Side-chain substitutions in a minibinder against Treponema thioredoxin reductase

The target is thioredoxin reductase from Treponema, a member of the flavoenzyme family that keeps thioredoxin reduced. The sequence used, which may represent a single domain, is: MENFDYIIVGAGPAGLSSAVYASRSGLETLVLDSVLLGGQAMQITDLENYPGVFPSINGLDFMENMKKQAIQFGAKVKIGNVLSIDKNNGKFIIKTKNEVYSSICLLIATGAIHRNLDIPGEKQFVGRGVSYCAICDGPFFRNKKIVVVGGGDSACSEATYLSTISKDIKIIHRRNEFRAQKAVVDKMLASGVVPIYNSIVKSVNGTNKVESILVENVTNHTVSSIETDAVFVFTGMIPQVSLIENLQKDEYGYILANEKMETSVEGLFVAGDVRSKSFRQIITAASDGAVAADSAGKYVRK

The site on the target includes helical residues (Met42, Gln43 and much of Ile135 to Phe140), strand residues (Ile79 and His114) and loops carrying Val35, Thr96 to Asn98, Gly127, Arg128, Tyr132 and Cys133. It thus mixes nonpolar surface with polar and charged groups.

The starting binder has 76 residues: FDDIDFEGLDWDQISEIITFTPIPELVRRILEVIAKLPEEDRELRVEMLKAHLEAGKLTPENKAIIEKFVADYESR

Predicted complex (target, then binder):
Amino acid sequence: MENFDYIIVGAGPAGLSSAVYASRSGLETLVLDSVLLGGQAMQITDLENYPGVFPSINGLDFMENMKKQAIQFGAKVKIGNVLSIDKNNGKFIIKTKNEVYSSICLLIATGAIHRNLDIPGEKQFVGRGVSYCAICDGPFFRNKKIVVVGGGDSACSEATYLSTISKDIKIIHRRNEFRAQKAVVDKMLASGVVPIYNSIVKSVNGTNKVESILVENVTNHTVSSIETDAVFVFTGMIPQVSLIENLQKDEYGYILANEKMETSVEGLFVAGDVRSKSFRQIITAASDGAVAADSAGKYVRK
Amino acid sequence: FDDIDFEGLDWDQISEIITFTPIPELVRRILEVIAKLPEEDRELRVEMLKAHLEAGKLTPENKAIIEKFVADYESR
């Protein structure tokens, strides 16, 4: 069993920023990530809103740089699927399939994952027309019929990207106006994406692959079938909080912590998009991570 | 990588790994999973790998690994 001062679950901006600061301050630090690449940061083609990074770089390079920084200061970064976390005799016990680790402090920086529609056919057709990553799967649907589901900035931006791959692209939104910023919506509409308002997807249909979707208009409850080869779902995020029960959460399921990133569990910190906060950006996640590392260092040394 | 159940990954996870990982051994392990699929599923996944090659997001080493796999599949 390997012992550390500080274990970090999640290798996104919050986790890696914390690893940089913790390792630089002398903590024996381990980063574990069961998602083999970090979350949404890796998908950014051009990171323009991180002050100090100029000219802009893609998310992959940005995250690789943070990882190199953490390793340079002595952090260990390992791919590991954390199965359980227990607290025993004042220390955290972290189990993966093949390894058991212990630490004095623990950071949960697991971020958020895509929300599913939870409709018939969705899971069945993942990898056969249903997707949650336009960059990953979009190229497979070049010149095919594409439907996007959602109404926020992500849905509209991803639909705009997909319009460069296929001209036959629709976006389905359950209300009569998008939640996305006006500039984002205007760009999407100018790119030729066809909006379908006041509608929800009821099912995804096909035999071996997606062939159609069933759509209900929520104002008059009429139901129609739309032929499509692909359904890209961008209906929001949910925090990845399942590893530790009994933490206080806000009404949306995000973990509550104070300004020092401290939770109700002594020695347990939370940072980044998994935490209850008003503004979620790469820079705010990195800031959370740095604050958590400072708090962890003080906790270890007390 | 022994900590990961590669055969238990769904396609959403596999596609994300292939798209973003800089780590060649992860790609090789994913390709081993694809090689064991029934023929009908294998053909679909090879077509999807070709789309990844065309997208231009792969590191040079990962691109070469996937190109060889596709070439070997198509030459049989």

Nothing here is measured experimentally: all structures and effects on binding are computed predictions. Each candidate is made from, and compared with, the current lead, which at first is the starting binder.

1. Leu44Asn, in the binder's third helix, is predicted to be very harmful. The leucine lies against target Arg128 and Phe140, whereas the asparagine variant cannot be placed reliably on the target. A polar amide is probably a poor replacement for a nonpolar side chain that covers an aromatic ring and part of an arginine. Leu44 stays.

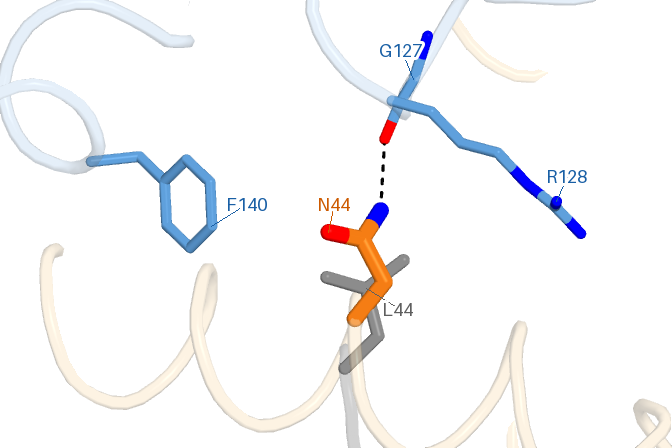
Binder Leu44Asn near target Gly127, Arg128 and Phe140, with the old side chain in gray, the new one in orange and target residues in blue. Here and below, any dashes link polar atoms that lie close in one sampled model; a bond that most other predictions lack is treated as absent in the text.

2. With Glu47Phe, predicted binding is much weaker. The glutamate, also in the third helix, only grazes target Phe140. A second ring might in principle stack there, but the variant has no dependable binding mode, and so slight an original contact does not explain the loss. The substitution is dropped.

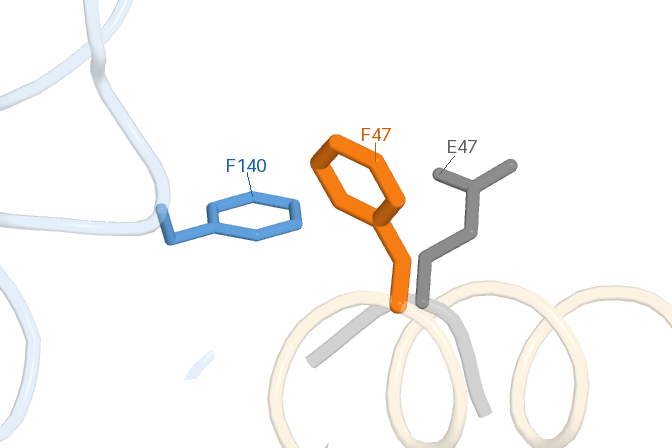
Binder Glu47Phe beside target Phe140.

3. Glu16Asp, in the first helix, is expected to hurt. Glutamate rests on target Cys136, while aspartate, one methylene shorter, merely brushes target Gln43, Cys133 and Cys136. Binder Asp3 also loses its packing against target Lys97. Since the charge is unchanged, reduced reach is the likely cause, and the current lead stands.

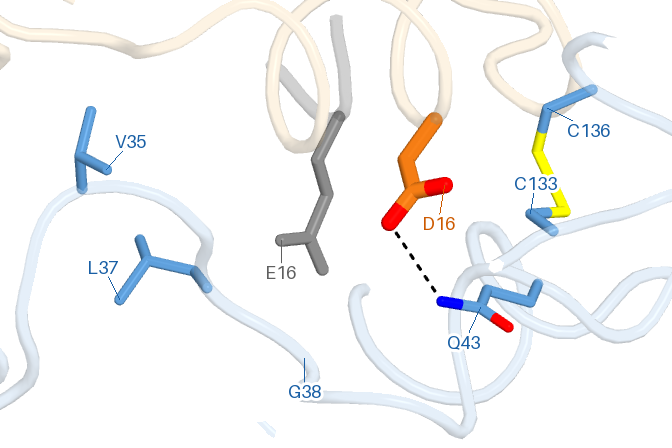
Binder Glu16Asp among target residues including Gln43, Cys133 and Cys136.

4. Phe1His is predicted to be harmless, with no gain either. In the binder's N-terminal loop, phenylalanine packs against target Ile79, and the more polar histidine makes only glancing contact. This terminal interaction appears to contribute little. Phe1 is retained.

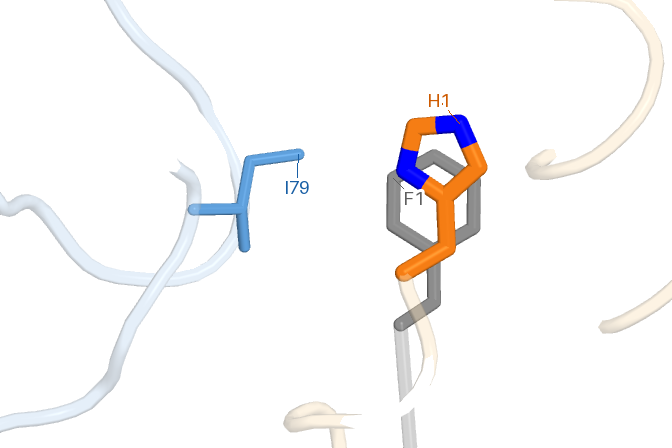
Binder Phe1His next to target Ile79.

5. Predicted binding is far weaker for Trp11Thr. The tryptophan, in the first helix, lies over target Gly127, and with threonine the complex becomes uncertain. Glycine leaves the backbone exposed to a broad, flat ring, and a small branched side chain presumably cannot cover the same surface. The tryptophan is kept.

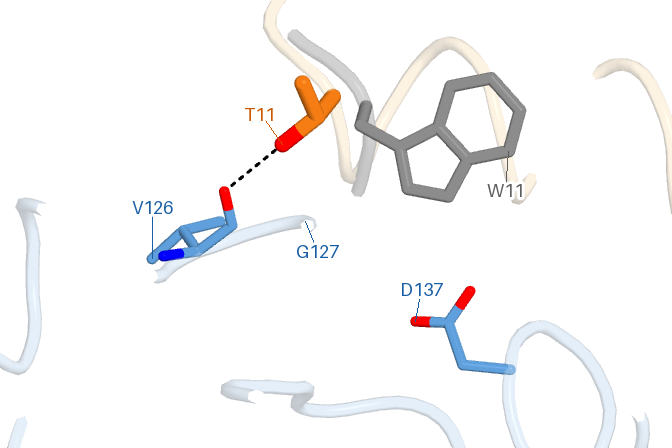
Binder Trp11Thr with target Val126, Gly127 and Asp137.

6. Ile17Met + Thr19Ile + Phe20Tyr is expected to hurt greatly. In the current lead's first helix, Ile17 skims target Leu36, Thr19 sits on target Cys136, and Phe20 nestles among target Met42, Gln43, Cys133, Ile135 and Cys136. No trustworthy arrangement emerges for the variant. That largely nonpolar pocket may not accommodate a tyrosine hydroxyl, but the three effects cannot be separated, and none of the substitutions is adopted.

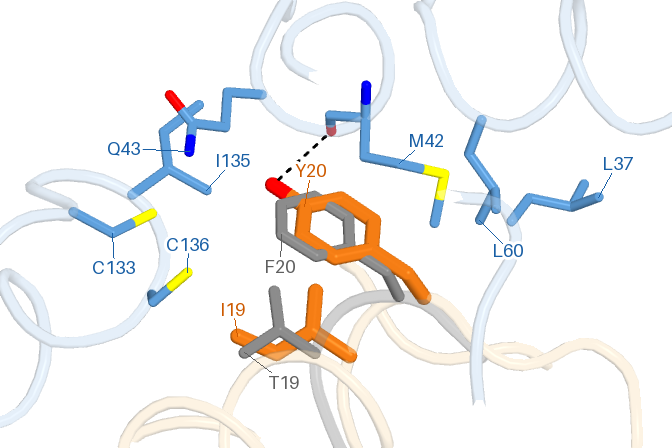
Binder Phe20Tyr + Thr19Ile with target residues including Met42, Gln43, Cys133, Ile135 and Cys136.

7. Ser15Arg + Phe20Gln + Leu26Trp is predicted to be strongly harmful. Beforehand, binder Ser15 hydrogen-bonds to target Asp137, Phe20 occupies its pocket, and Leu26, in the second helix, contacts target Ile79. Afterwards, the binder's position is unresolved. Losing the phenyl ring is a plausible cause, though crowding by arginine or tryptophan could also contribute. The current lead is unchanged.

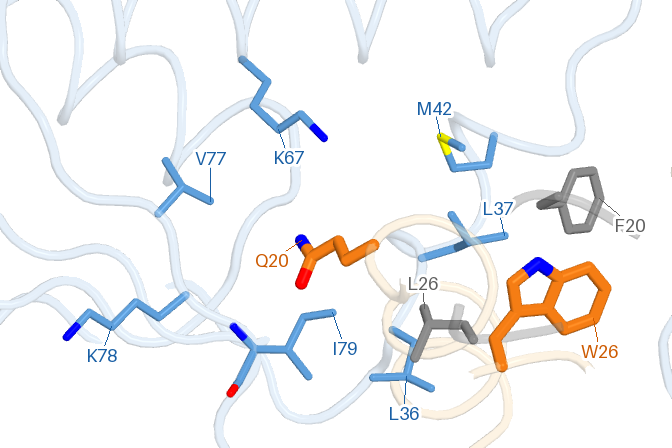
Binder Phe20Gln + Leu26Trp, with the variant laid onto the earlier design's pose, near target residues including Leu37, Met42 and Ile79.

8. Glu16Gln is predicted to be helpful. Glutamine keeps the glutamate's packing on target Cys136, adds contact with target Leu36 and hydrogen-bonds to target Gln43, although binder Leu26 no longer packs against target Ile79. Taken with the aspartate result, this suggests that the position needs length and benefits from a neutral amide, which can both donate and accept hydrogen bonds. This candidate becomes the current lead.

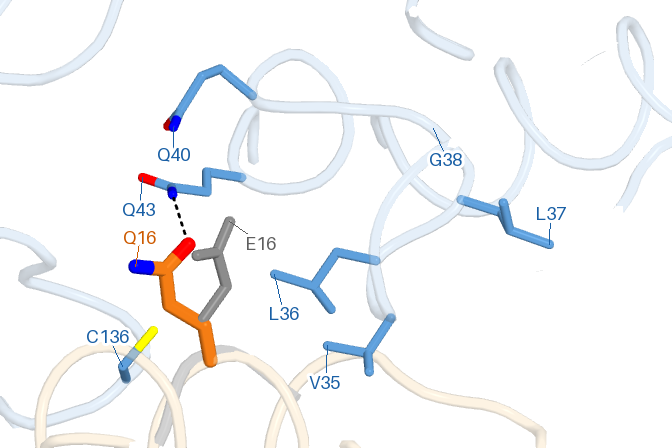
Binder Glu16Gln among target residues including Leu36, Gln43 and Cys136.

9. Glu47Phe, now in the Gln16 background, is expected to hurt severely. Like the glutamate, the new ring makes only marginal contact with target Phe140, while binder Leu44 loses its packing on that residue. The added bulk seems to disturb an existing interaction without supplying another. Glu47 remains.

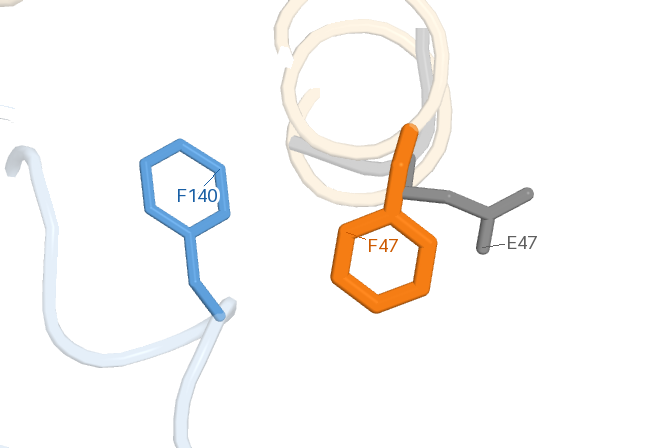
Binder Glu47Phe and target Phe140, in the Gln16 background.

10. Leu26Ile leaves predicted binding about the same. Both isomers sit at the fringe of target Val35 and Ile79, where moving a branch point probably matters little. The leucine is retained.

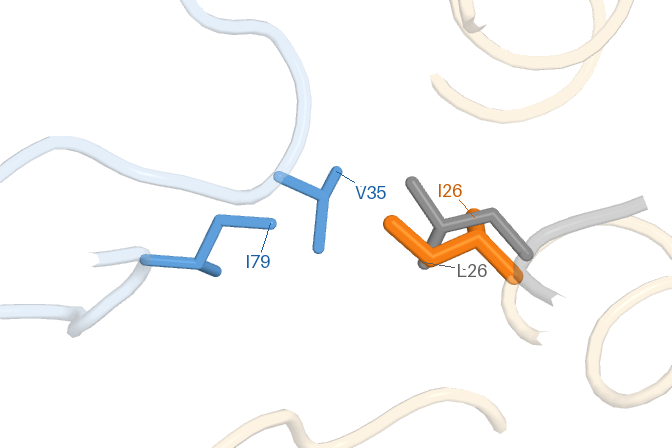
Binder Leu26Ile near target Val35 and Ile79.

11. Predicted binding is stronger with Asp12His + Lys57Arg. In the first helix, Asp12 hydrogen-bonds to target His114 and contacts target Tyr132, but lies near the like charge of target Asp137. Histidine gives up the hydrogen bond and packs against both rings. In the loop after the third helix, Arg57 rests on target Ile135 as lysine did, while elsewhere binder Gln16 loses its bond to target Gln43. Relief of repulsion may explain the gain, though neither substitution is tested alone. Both are carried forward.

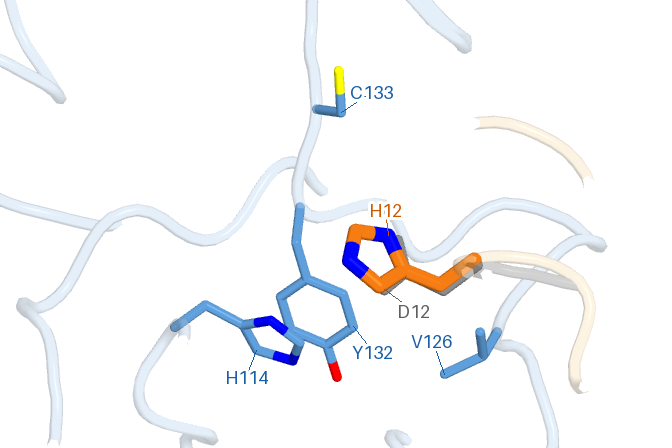
Binder Asp12His with target His114, Val126, Tyr132 and Cys133.

12. Ser15Gln + Ala51Arg is predicted to be highly harmful. Binder Ser15 bonds to target Asp137, and Ala51, in the third helix, fits against target Pro139 and Phe140. With both enlarged, no convincing complex is obtained. These close contacts may leave little room for long side chains, but either substitution could be responsible. Neither is kept.

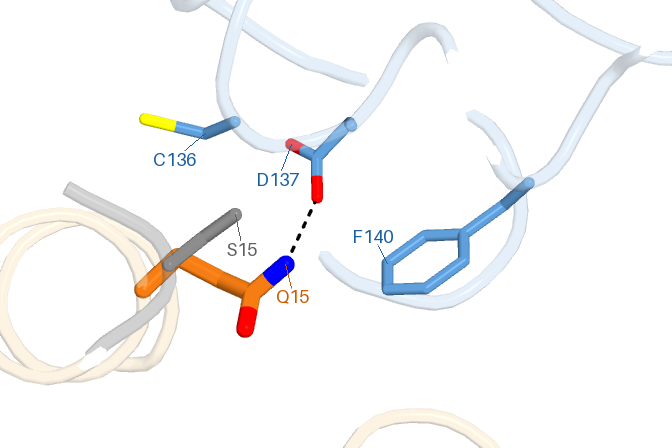
Binder Ser15Gln near target Cys136, Asp137 and Phe140.

13. His12Asn + His52Lys + Arg57Asn is expected to help. Binder Asn12 keeps the contact with target Tyr132 but not with His114, and is still uncharged. In the third helix, His52 scarcely reaches target Cys136, whereas lysine hydrogen-bonds to its backbone, as suits a flexible donor. Asn57 preserves the packing on target Ile135. Binder Gln16 regains its bond to target Gln43 and leaves target Leu36, while binder Pro22 gains contact with target Glu64. The added hydrogen bonds may underlie the improvement, but no single substitution can be credited. This candidate is the new current lead.

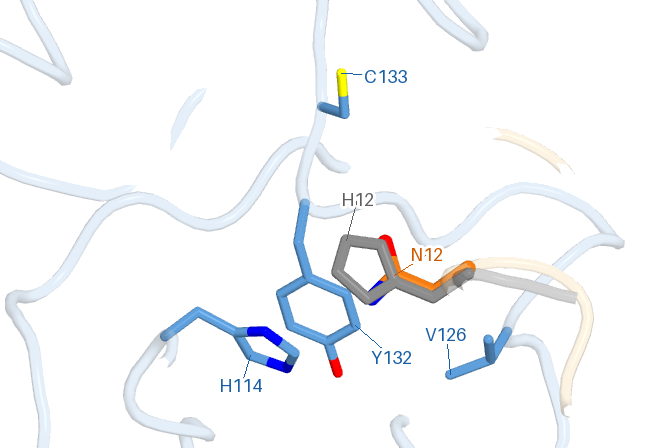
Binder His12Asn with target His114, Val126, Tyr132 and Cys133.

14. Leu26Phe is predicted to be harmless but no more. Leucine by now only brushes target Val35, whereas phenylalanine packs against both Val35 and Ile79, and binder Ile23 also comes to rest on target Ile79. The contacts do not explain why this extra packing brings no benefit. Leu26 stays.

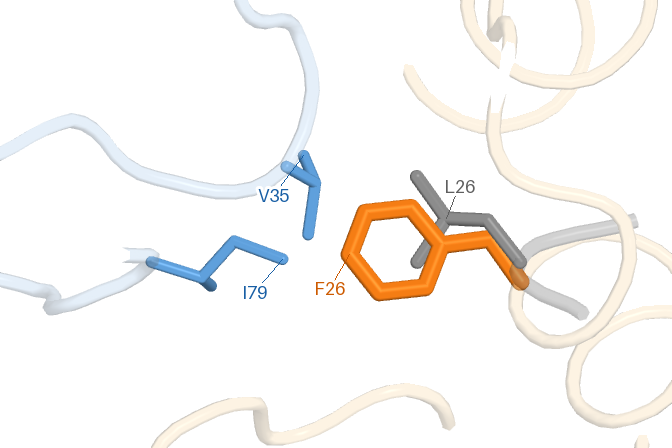
Binder Leu26Phe beside target Val35 and Ile79.

15. Met48Glu, in the third helix, gives weaker predicted binding. Both side chains lie against target Phe140, so the difference is probably chemical: methionine's polarizable thioether suits an aromatic ring, whereas a carboxylate is costly to shield from water. The methionine is kept.

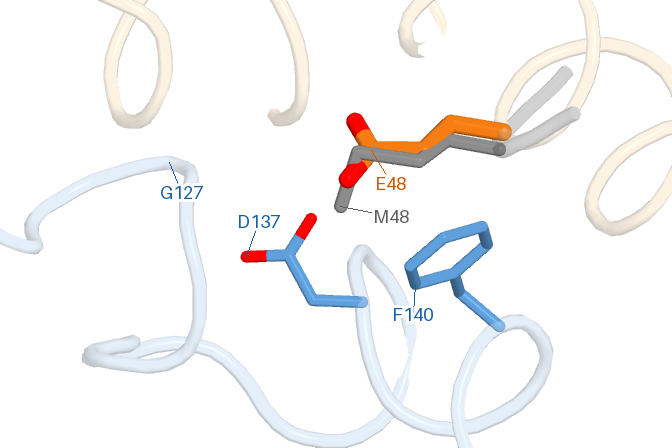
Binder Met48Glu with target Gly127, Asp137 and Phe140.

The best design overall is candidate 13, which differs from the start by Asp12Asn + Glu16Gln + His52Lys + Lys57Asn. Its interface is modelled with confidence, and its predicted binding is much stronger than that of the starting binder. Its sequence is: FDDIDFEGLDWNQISQIITFTPIPELVRRILEVIAKLPEEDRELRVEMLKAKLEAGNLTPENKAIIEKFVADYESR

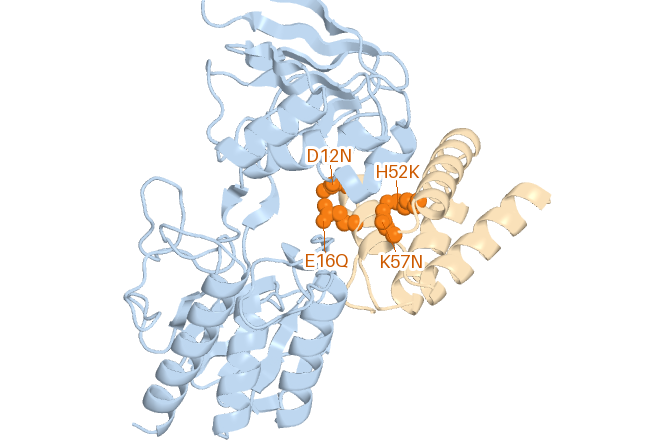
The whole final complex, with the target in pale blue, the binder in pale orange and side chains that differ from the start as orange spheres.

For this target, the predictions favor a binder whose first and third helices supply close nonpolar packing. Single substitutions support a large ring at binder position 11, over target Gly127, and hydrophobic side chains at 44 and 48, against target Phe140. Binder Phe20, in the pocket by target Met42 and Ile135, and the small Ser15 and Ala51 also seem worth preserving, although they are changed only in combinations.

Around this packing, the predictions favor a long neutral amide at binder position 16, facing target Gln43. With less certainty, they also favor an uncharged residue at 12 and a donor at 52 for the backbone of target Cys136. The final model retains a salt bridge between binder Asp41 and target Arg128, and hydrogen bonds from binder Asp3 to target Asn81, Thr96 and Asn98, though neither position is tested. Binder positions 1 and 26 tolerate the single substitutions tried, without gain. The changes to avoid are shortening the side chain at 16, shrinking 11, making 44 or 48 polar, and placing phenylalanine at 47.